The starting design was a nanobody set against the strands and an adjoining loop of an HPF/RaiA family ribosome-associated protein from Gammaproteobacteria. All structures and binding outcomes described here were computed, and none was measured. Residues are numbered sequentially along each chain, not by an antibody scheme.

Target sequence: MHIEINAADGVERSAALDDHIRERLERVERHHGNRLTQIIVHLKDTNARKGGVDKLCGMEARPTGLDPISVHAVDTDIYLAVRDASEKLDRAIEHRLGRQAAGQ

Starting nanobody sequence: QVQLVESGGGLVRTGGSLRLSCAASGSDSRILLVKWYRQAPGLQREWIATIAFNGLTSYASSVEGRFTGSRENEETVYLYLNNLEPEDTAVYYCEVITAQGFASYWGQGTQVTVSS

Predicted complex (target, then binder):
């Protein structure tokens, strides 16, 4: 499973942030990685203001043979936005693939 | 394209209240957050509030405790301006950020004038 990380508008990519993203996606990879080709992560800081709700994280998972699954999170802290998006992604994939399994 | 309309500005006395509205139309993409700014004559535009569609909010210290933002529906956000002072006189703008590409859209602004 390939992870692509795109940082825009006020988000500086660092080794620490990259490590955090990959760590948070470990659960998704363990649960669903053999059914995914790619996860694309999008990061944006909409205003570098102290204490603002201005950090965006979008995640798109690409399951083999199915339409992409997208989730988004917003927080004051980019690390929390990443965590929240990864948790939403894990649930969204489980819901999509769980429905498919139940139909068997 | 998103079209934004701010409204609810006007003339109010010191200590008064107003409700500003930011209404977005024409968007095929989900709105993630709305940001409010104001610009007084001769000054730079100032961020004052963020209302995220997940329920989180944040405020600049200059307005915290007096201004409250809330989402009315998927296209409209309100900003309640309470205990207004002459220093709050400005044109108020909203900016909408959507999920697709994190695209940003701006309104034309609404004038708030606070008289002593």
């Amino acid at each position: 499973m390939h992870i692509e990380i795109n940082a825009a508008d006020g988000v500086e990519r660092s080794a620490a942030l990259d490590d955090h993203i990959r760590e948070r996606l470990e659960r998704v990879e363990r649960h669903h990685g053999n059914r995914l080709t790619q996860i694309i992560v999008h990061l944006k800081d909409t205003n570098a203001r102290k204490g603002g709700v201005d950090k965006l994280c979008g995640m798109e998972a690409r399951p083999t043979g199915l339409d992409p699954i997208s989730v988004h999170a917003v927080d004051t802290d980019i690390y929390l936005a990443v965590r929240d998006a990864s948790e939403k992604l894990d649930r969204a994939i489980e819901h999509r693939l769980g429905r498919q399994a139940a139909g068997q | 394209q998103v079209q934004l309309v701010e409204s609810g500005g006007g003339l109010v006395r010191t200590g008064g209240s107003l409700r500003l509205s930011c209404a977005a139309s024409g968007s095929d993409s989900r709105i993630l957050l709305v940001k409010w700014y104001r610009q007084a004559p001769g000054l730079q535009r100032e961020w004052i509030a963020t209302i995220a569609f997940n329920g989180l909010t944040s405020y600049a210290s200059s307005v915290e405790g007096r201004f409250t933002g809330s989402r009315e529906n998927e296209e409209t956000v309100y900003l309640y301006l309470n205990n207004l002072e002459p220093e709050d006189t400005a044109v108020y703008y909203c900016e909408v950020i959507t999920a697709q590409g994190f695209a940003s859209y701006w309104g034309q602004g609404t004038q708030v004038t606070v008289s002593s």

In CDR3, F102 lay against the target's H42, K44, L56, C57 and H72, and its backbone hydrogen-bonded to K44. Nanobody R30, L32 and A99 also met target H72, while K35 and I97 reached target T46. CDR2 lay along the target's G52, V53, V74 and D75, and framework residue W47 rested on target R49.

The first mutant combined F53M in CDR2 with G101R, F102L and S104T in CDR3. Of the original residues, only F102 had steady contact with the target. The modelled interface improved, and all four mutations were carried forward. M53 packed on target H72 and V74, R101 lay against H42, and T104 hydrogen-bonded to K44. L102 covered target H42, L43, K44 and L56 and kept the backbone hydrogen bond. Engaging previously idle positions probably helped, although no mutation could be credited individually.

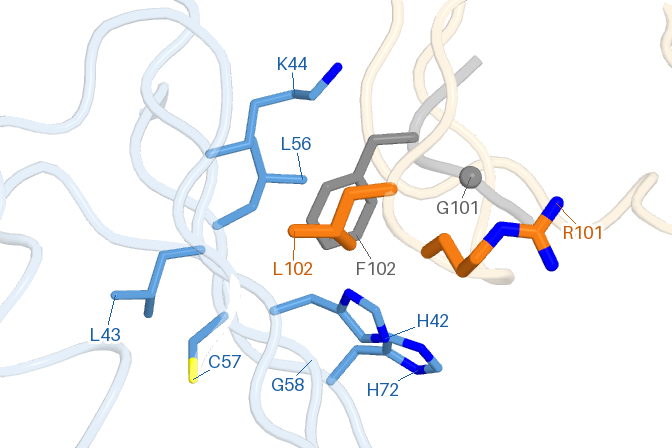
F102L and G101R near target H42, K44 and L56, with old side chains gray, new ones orange and target residues blue. The close-ups each come from a single predicted structure, whose polar contacts are dashed; only those that persist from model to model count as bonds in the text.

K35L replaced a CDR1 lysine that hydrogen-bonded to target T46 and packed on T46 and A48. Computed binding fell sharply, and the mutation was not kept. The mutant had no reliable pose. Leucine cannot form side-chain hydrogen bonds, and this version of the interface may have depended on them to hold the target loop.

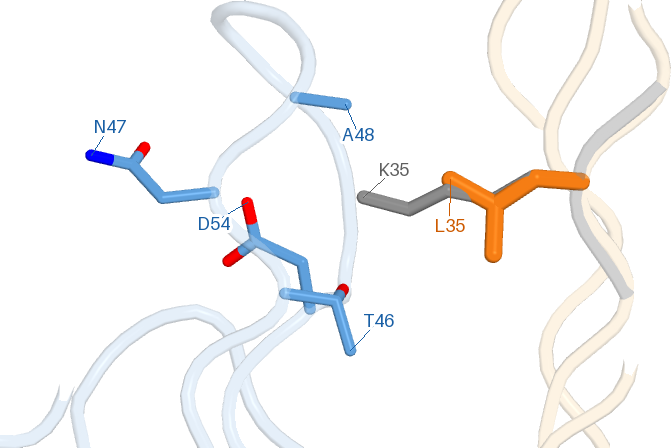
K35L overlaid on the earlier pose, beside target T46, A48 and D54.

The next mutant carried L33F, R101S and A103P. L33 in CDR1 had only grazed the target's T46, V53, D54 and L56, R101 had rested on H42, and A103 had brushed K44. This combination came out far behind in the prediction and could not be placed with confidence. A bulky ring, a lost H42 contact and a proline constraining CDR3 were all possible causes.

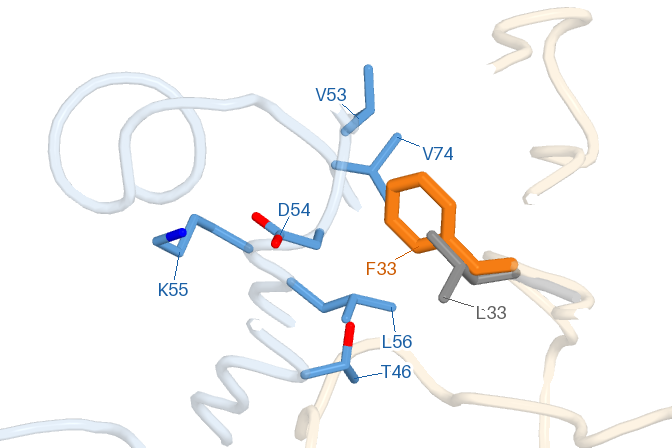
L33F overlaid on the earlier pose, among target T46, V53, D54 and L56.

L56A and S58E in CDR2 were tested with I97V in CDR3. The nanobody's L56 had packed on target V53, S58 had skimmed G52, and I97 had met target K44, T46 and L56. The mutant was predicted to bind better and became the best design so far. A56 still touched V53, and V97 retained target K44 and L56. E58 packed on G52 and V53 and hydrogen-bonded to the V53 backbone, while nanobody K35 gained a salt bridge to target D54. Two smaller side chains and a longer polar one may together have seated the target loop more comfortably.

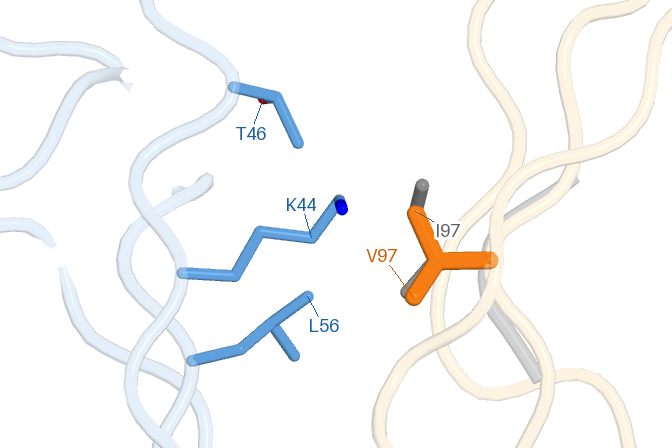
I97V beside target K44, T46 and L56.

L32Y altered a CDR1 leucine that packed on target L56 and H72. The modelled interface deteriorated severely. No dependable pose emerged, which suggested that the space between these strand residues suited a compact aliphatic side chain but not a larger ring bearing a hydroxyl.

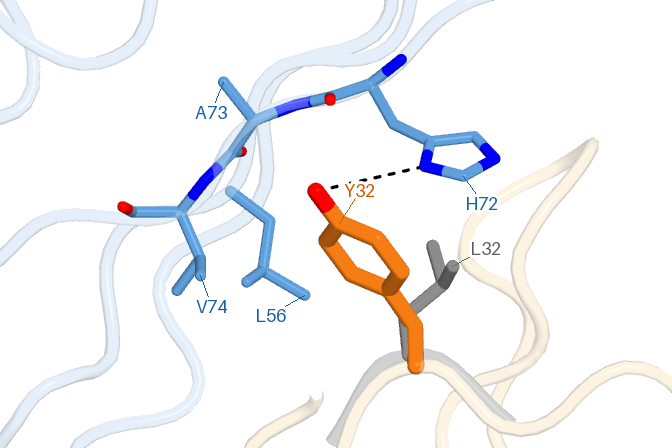
L32Y near target L56, H72 and V74.

Q100R changed a CDR3 residue with no steady target contact. Computed binding was about the same, and glutamine was retained. The arginine found no lasting partner either, so its added charge apparently had little to act on.

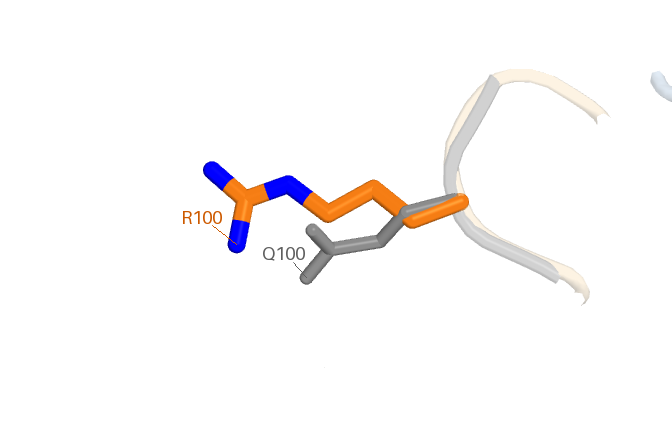
Q100R, with no target residue close enough to be drawn.

Another mutant combined L32I, L33M, Y59G and R101F. L32 had contacted target L56 and H72, L33 now packed on target T46, D54 and L56, and R101 lay on H42. Y59 in CDR2 had no steady contact. The set was predicted to impair binding greatly. Each replacement kept its predecessor's partners, although nanobody K35, A52 and M53 lost packing on target D54, V74 and A73, respectively. These shifts did not readily explain so large a drop; glycine at 59 might have loosened the support for CDR2.

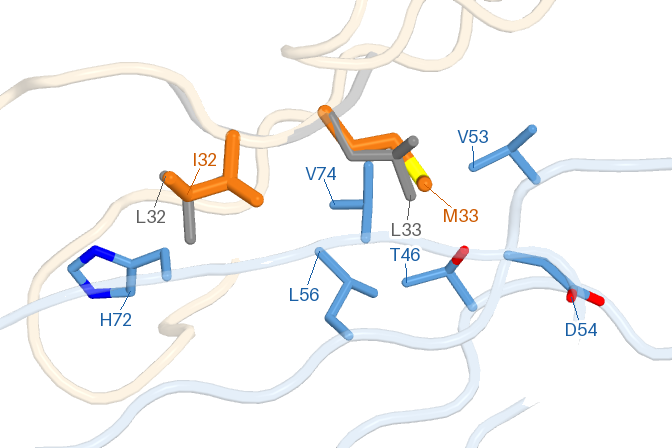
L33M and L32I near target T46, D54, L56 and H72.

R30N, K35H, N54V and V97W were introduced together. R30 had made only glancing contact with target H72, and K35 had bonded to T46 and D54. N54 had packed on V74, and V97 on target K44 and L56. The mutant was predicted to bind much worse, and its placement was uncertain. Tryptophan in a space occupied by valine was a plausible source of crowding, but its effect was not isolated.

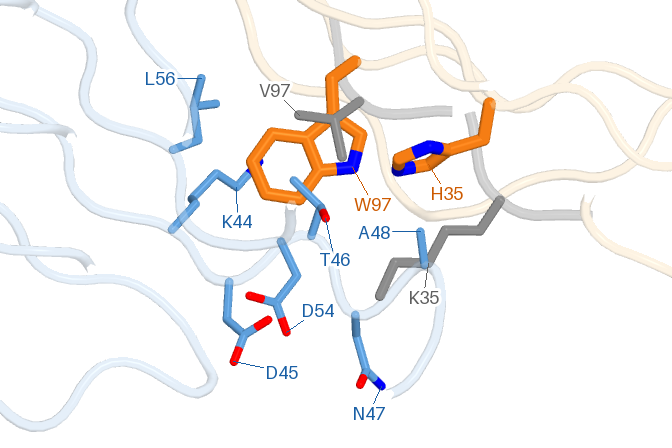
V97W and K35H near target K44, T46, D54 and L56.

L102F restored the original phenylalanine where leucine had packed on target H42, L43, K44 and L56 and formed a backbone hydrogen bond to K44. Computed binding went down steeply. The ring reached further, to target C57, G58 and H72, but the hydrogen bond disappeared, as did the packing of nanobody L33 on target L56. Phenylalanine had allowed that bond in the starting design, so it probably fitted less well among the residues now around it. Touching more of the target did not compensate.

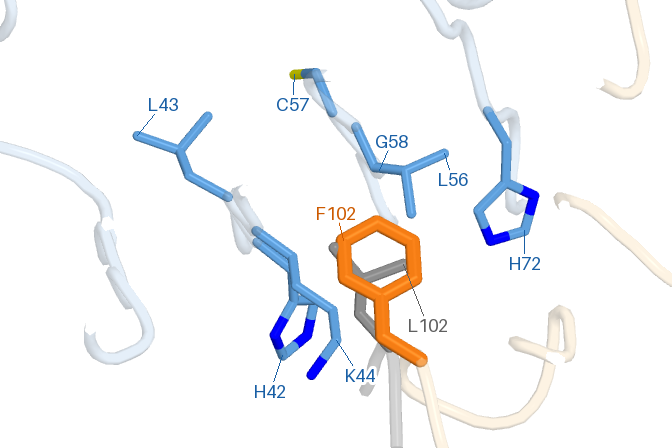
L102F beside target H42, K44, L56, C57 and H72.

L102F was also combined with L32S, K35A and E58V. Besides the leucine facing target H42 and K44, this replaced the residues that held target L56 and H72 (L32), T46 and D54 (K35), and G52 and V53 (E58). The mutant finished far behind in the prediction, without a credible pose. It included a mutation already unfavorable alone and probably weakened several other attachment points at once.

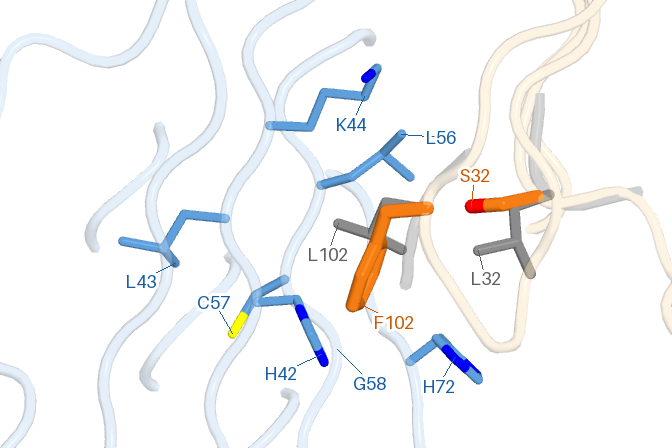
L102F and L32S overlaid on the earlier pose, near target H42, K44, L56 and H72.

The following mutant comprised L33Q, K35R, L102H and T104I. L33 and K35 had shared target T46 and D54, while L102 and T104 had both hydrogen-bonded to K44. Predicted binding was much poorer, and no pose was well defined. Making two packing leucines polar and removing the threonine hydroxyl could each have contributed.

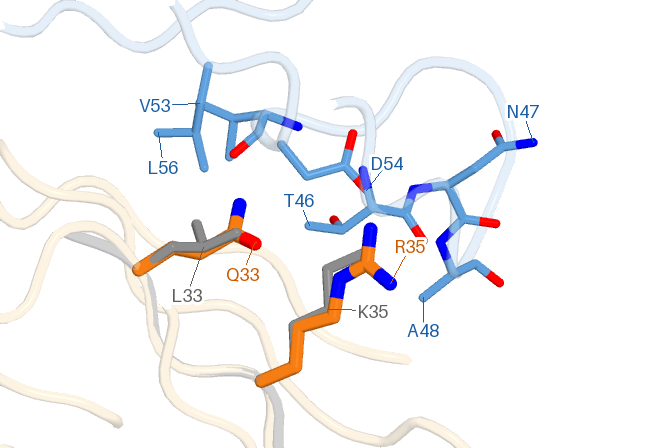
K35R and L33Q overlaid on the earlier pose, near target T46, D54 and L56.

A52L, E58D and R101Y changed a CDR2 alanine lying on target V74, the glutamate bonded to the V53 backbone and the arginine on H42. These mutations caused a large loss in computed binding and left the pose unresolved. Aspartate keeps the charge of glutamate but has less reach, and leucine may have been too large against V74. Neither explanation was tested separately.

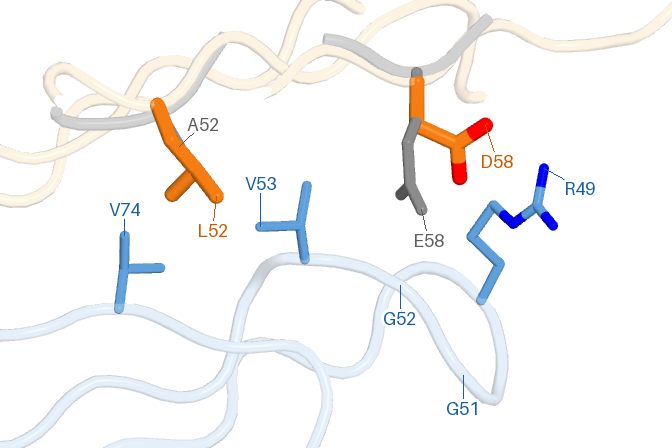
E58D and A52L overlaid on the earlier pose, near target R49, G52, V53 and V74.

L32E, E58N and R101I replaced the residues contacting target L56 and H72, G52 and V53, and H42, respectively. The modelled interface deteriorated markedly, with no trustworthy pose. A carboxylate against the target's L56 would be costly to bury, and asparagine might not have reached the V53 backbone, though the responsible mutation could not be identified.

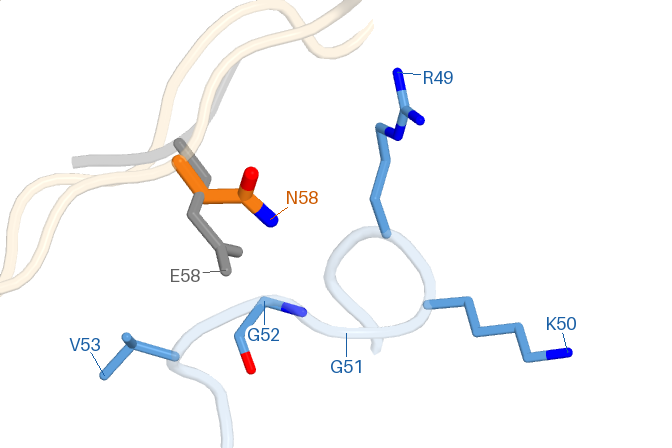
E58N beside target R49, G52 and V53.

R30Q and M53Y were then combined with K35H and N54V. R30 had brushed target H72, K35 had bonded to T46 and D54, M53 had covered H72, A73 and V74, and N54 had touched V74. The mutant came out roughly level in the prediction and was not adopted. H35 kept a hydrogen bond to T46 and packed on A48 and D54 without the salt bridge. Y53 hydrogen-bonded to the target's H72 backbone and to K88 in a helix, while Q30 and V54 made no steady contact. Gains and losses may have cancelled. The tolerance of K35H and N54V here cast further suspicion on V97W in the earlier combination.

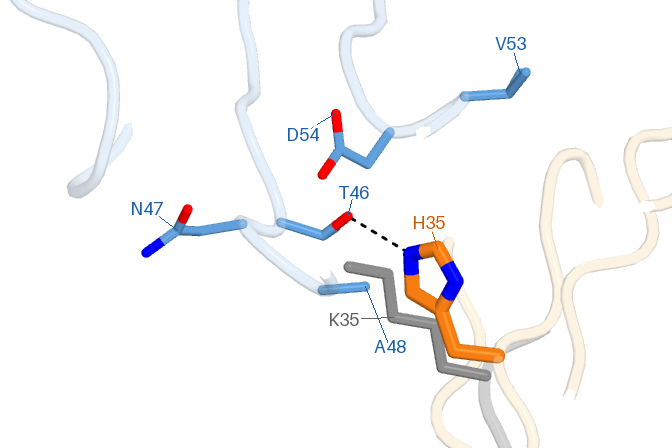
K35H near target T46, A48 and D54.

L33V shortened the leucine that packed on target T46, D54 and L56. The mutant was predicted to bind worse. Of those partners, valine reached only L56, and nanobody K35, M53 and E58 each lost some packing as well. The length of leucine appeared necessary to span the gap between the target's strand and loop.

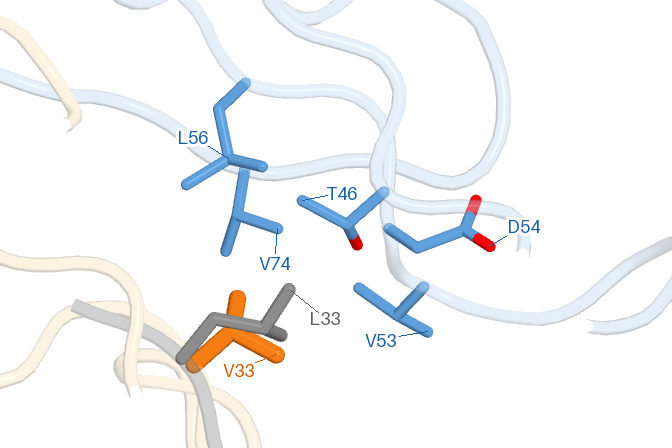
L33V among target T46, D54 and L56.

K35L was tried again, now in the design containing L56A, S58E and I97V, where the lysine hydrogen-bonded to target T46 and formed a salt bridge with D54. Computed binding went up, and the mutation was kept. L35 packed on T46 and A48, giving up both polar interactions. Because the two K35L mutants differed only by those three mutations, the reversal depended on that background. One possibility was that the hold of E58 on the target loop made the lysine dispensable, letting leucine pack there without the cost of partly burying a charge.

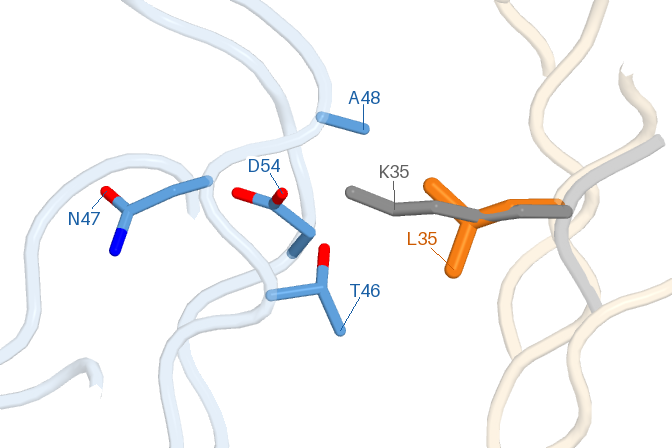
K35L beside target T46, A48 and D54.

This mutant was the best design overall. It carried K35L, F53M, L56A, S58E, I97V, G101R, F102L and S104T and came out far ahead of the start in the prediction. Its interface was modelled with confidence and included a salt bridge from nanobody E58 to target R49.

Final nanobody sequence: QVQLVESGGGLVRTGGSLRLSCAASGSDSRILLVLWYRQAPGLQREWIATIAMNGATEYASSVEGRFTGSRENEETVYLYLNNLEPEDTAVYYCEVVTAQRLATYWGQGTQVTVSS

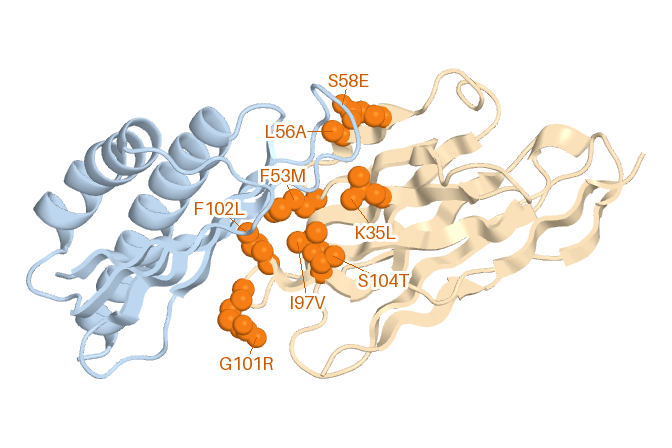
The whole final complex, with the target pale blue, the nanobody pale orange and side chains that differ from the start shown as orange spheres.

Overall, the predictions favored moderately sized aliphatic side chains against the target strands, particularly around target L56. Leucines at nanobody positions 32, 33 and 102 had the clearest support and were accompanied by valine at 97. Target K44 received hydrogen bonds from the L102 backbone and T104, R101 covered target H42, and A52, M53 and N54 lay on target V74. Along the target loop, the predictions favored glutamate at 58, which reached both R49 and the V53 backbone. They favored leucine at 35, against T46 and A48, only once A56, E58 and V97 were in place. They argued against the aromatic rings tried at 32 and 102 and against shortening 33, and gave no reward for added charge at 100. Evidence against bulk at 52 and 97, shorter residues at 58 and replacing R101 was weaker, because it came only from combined mutations.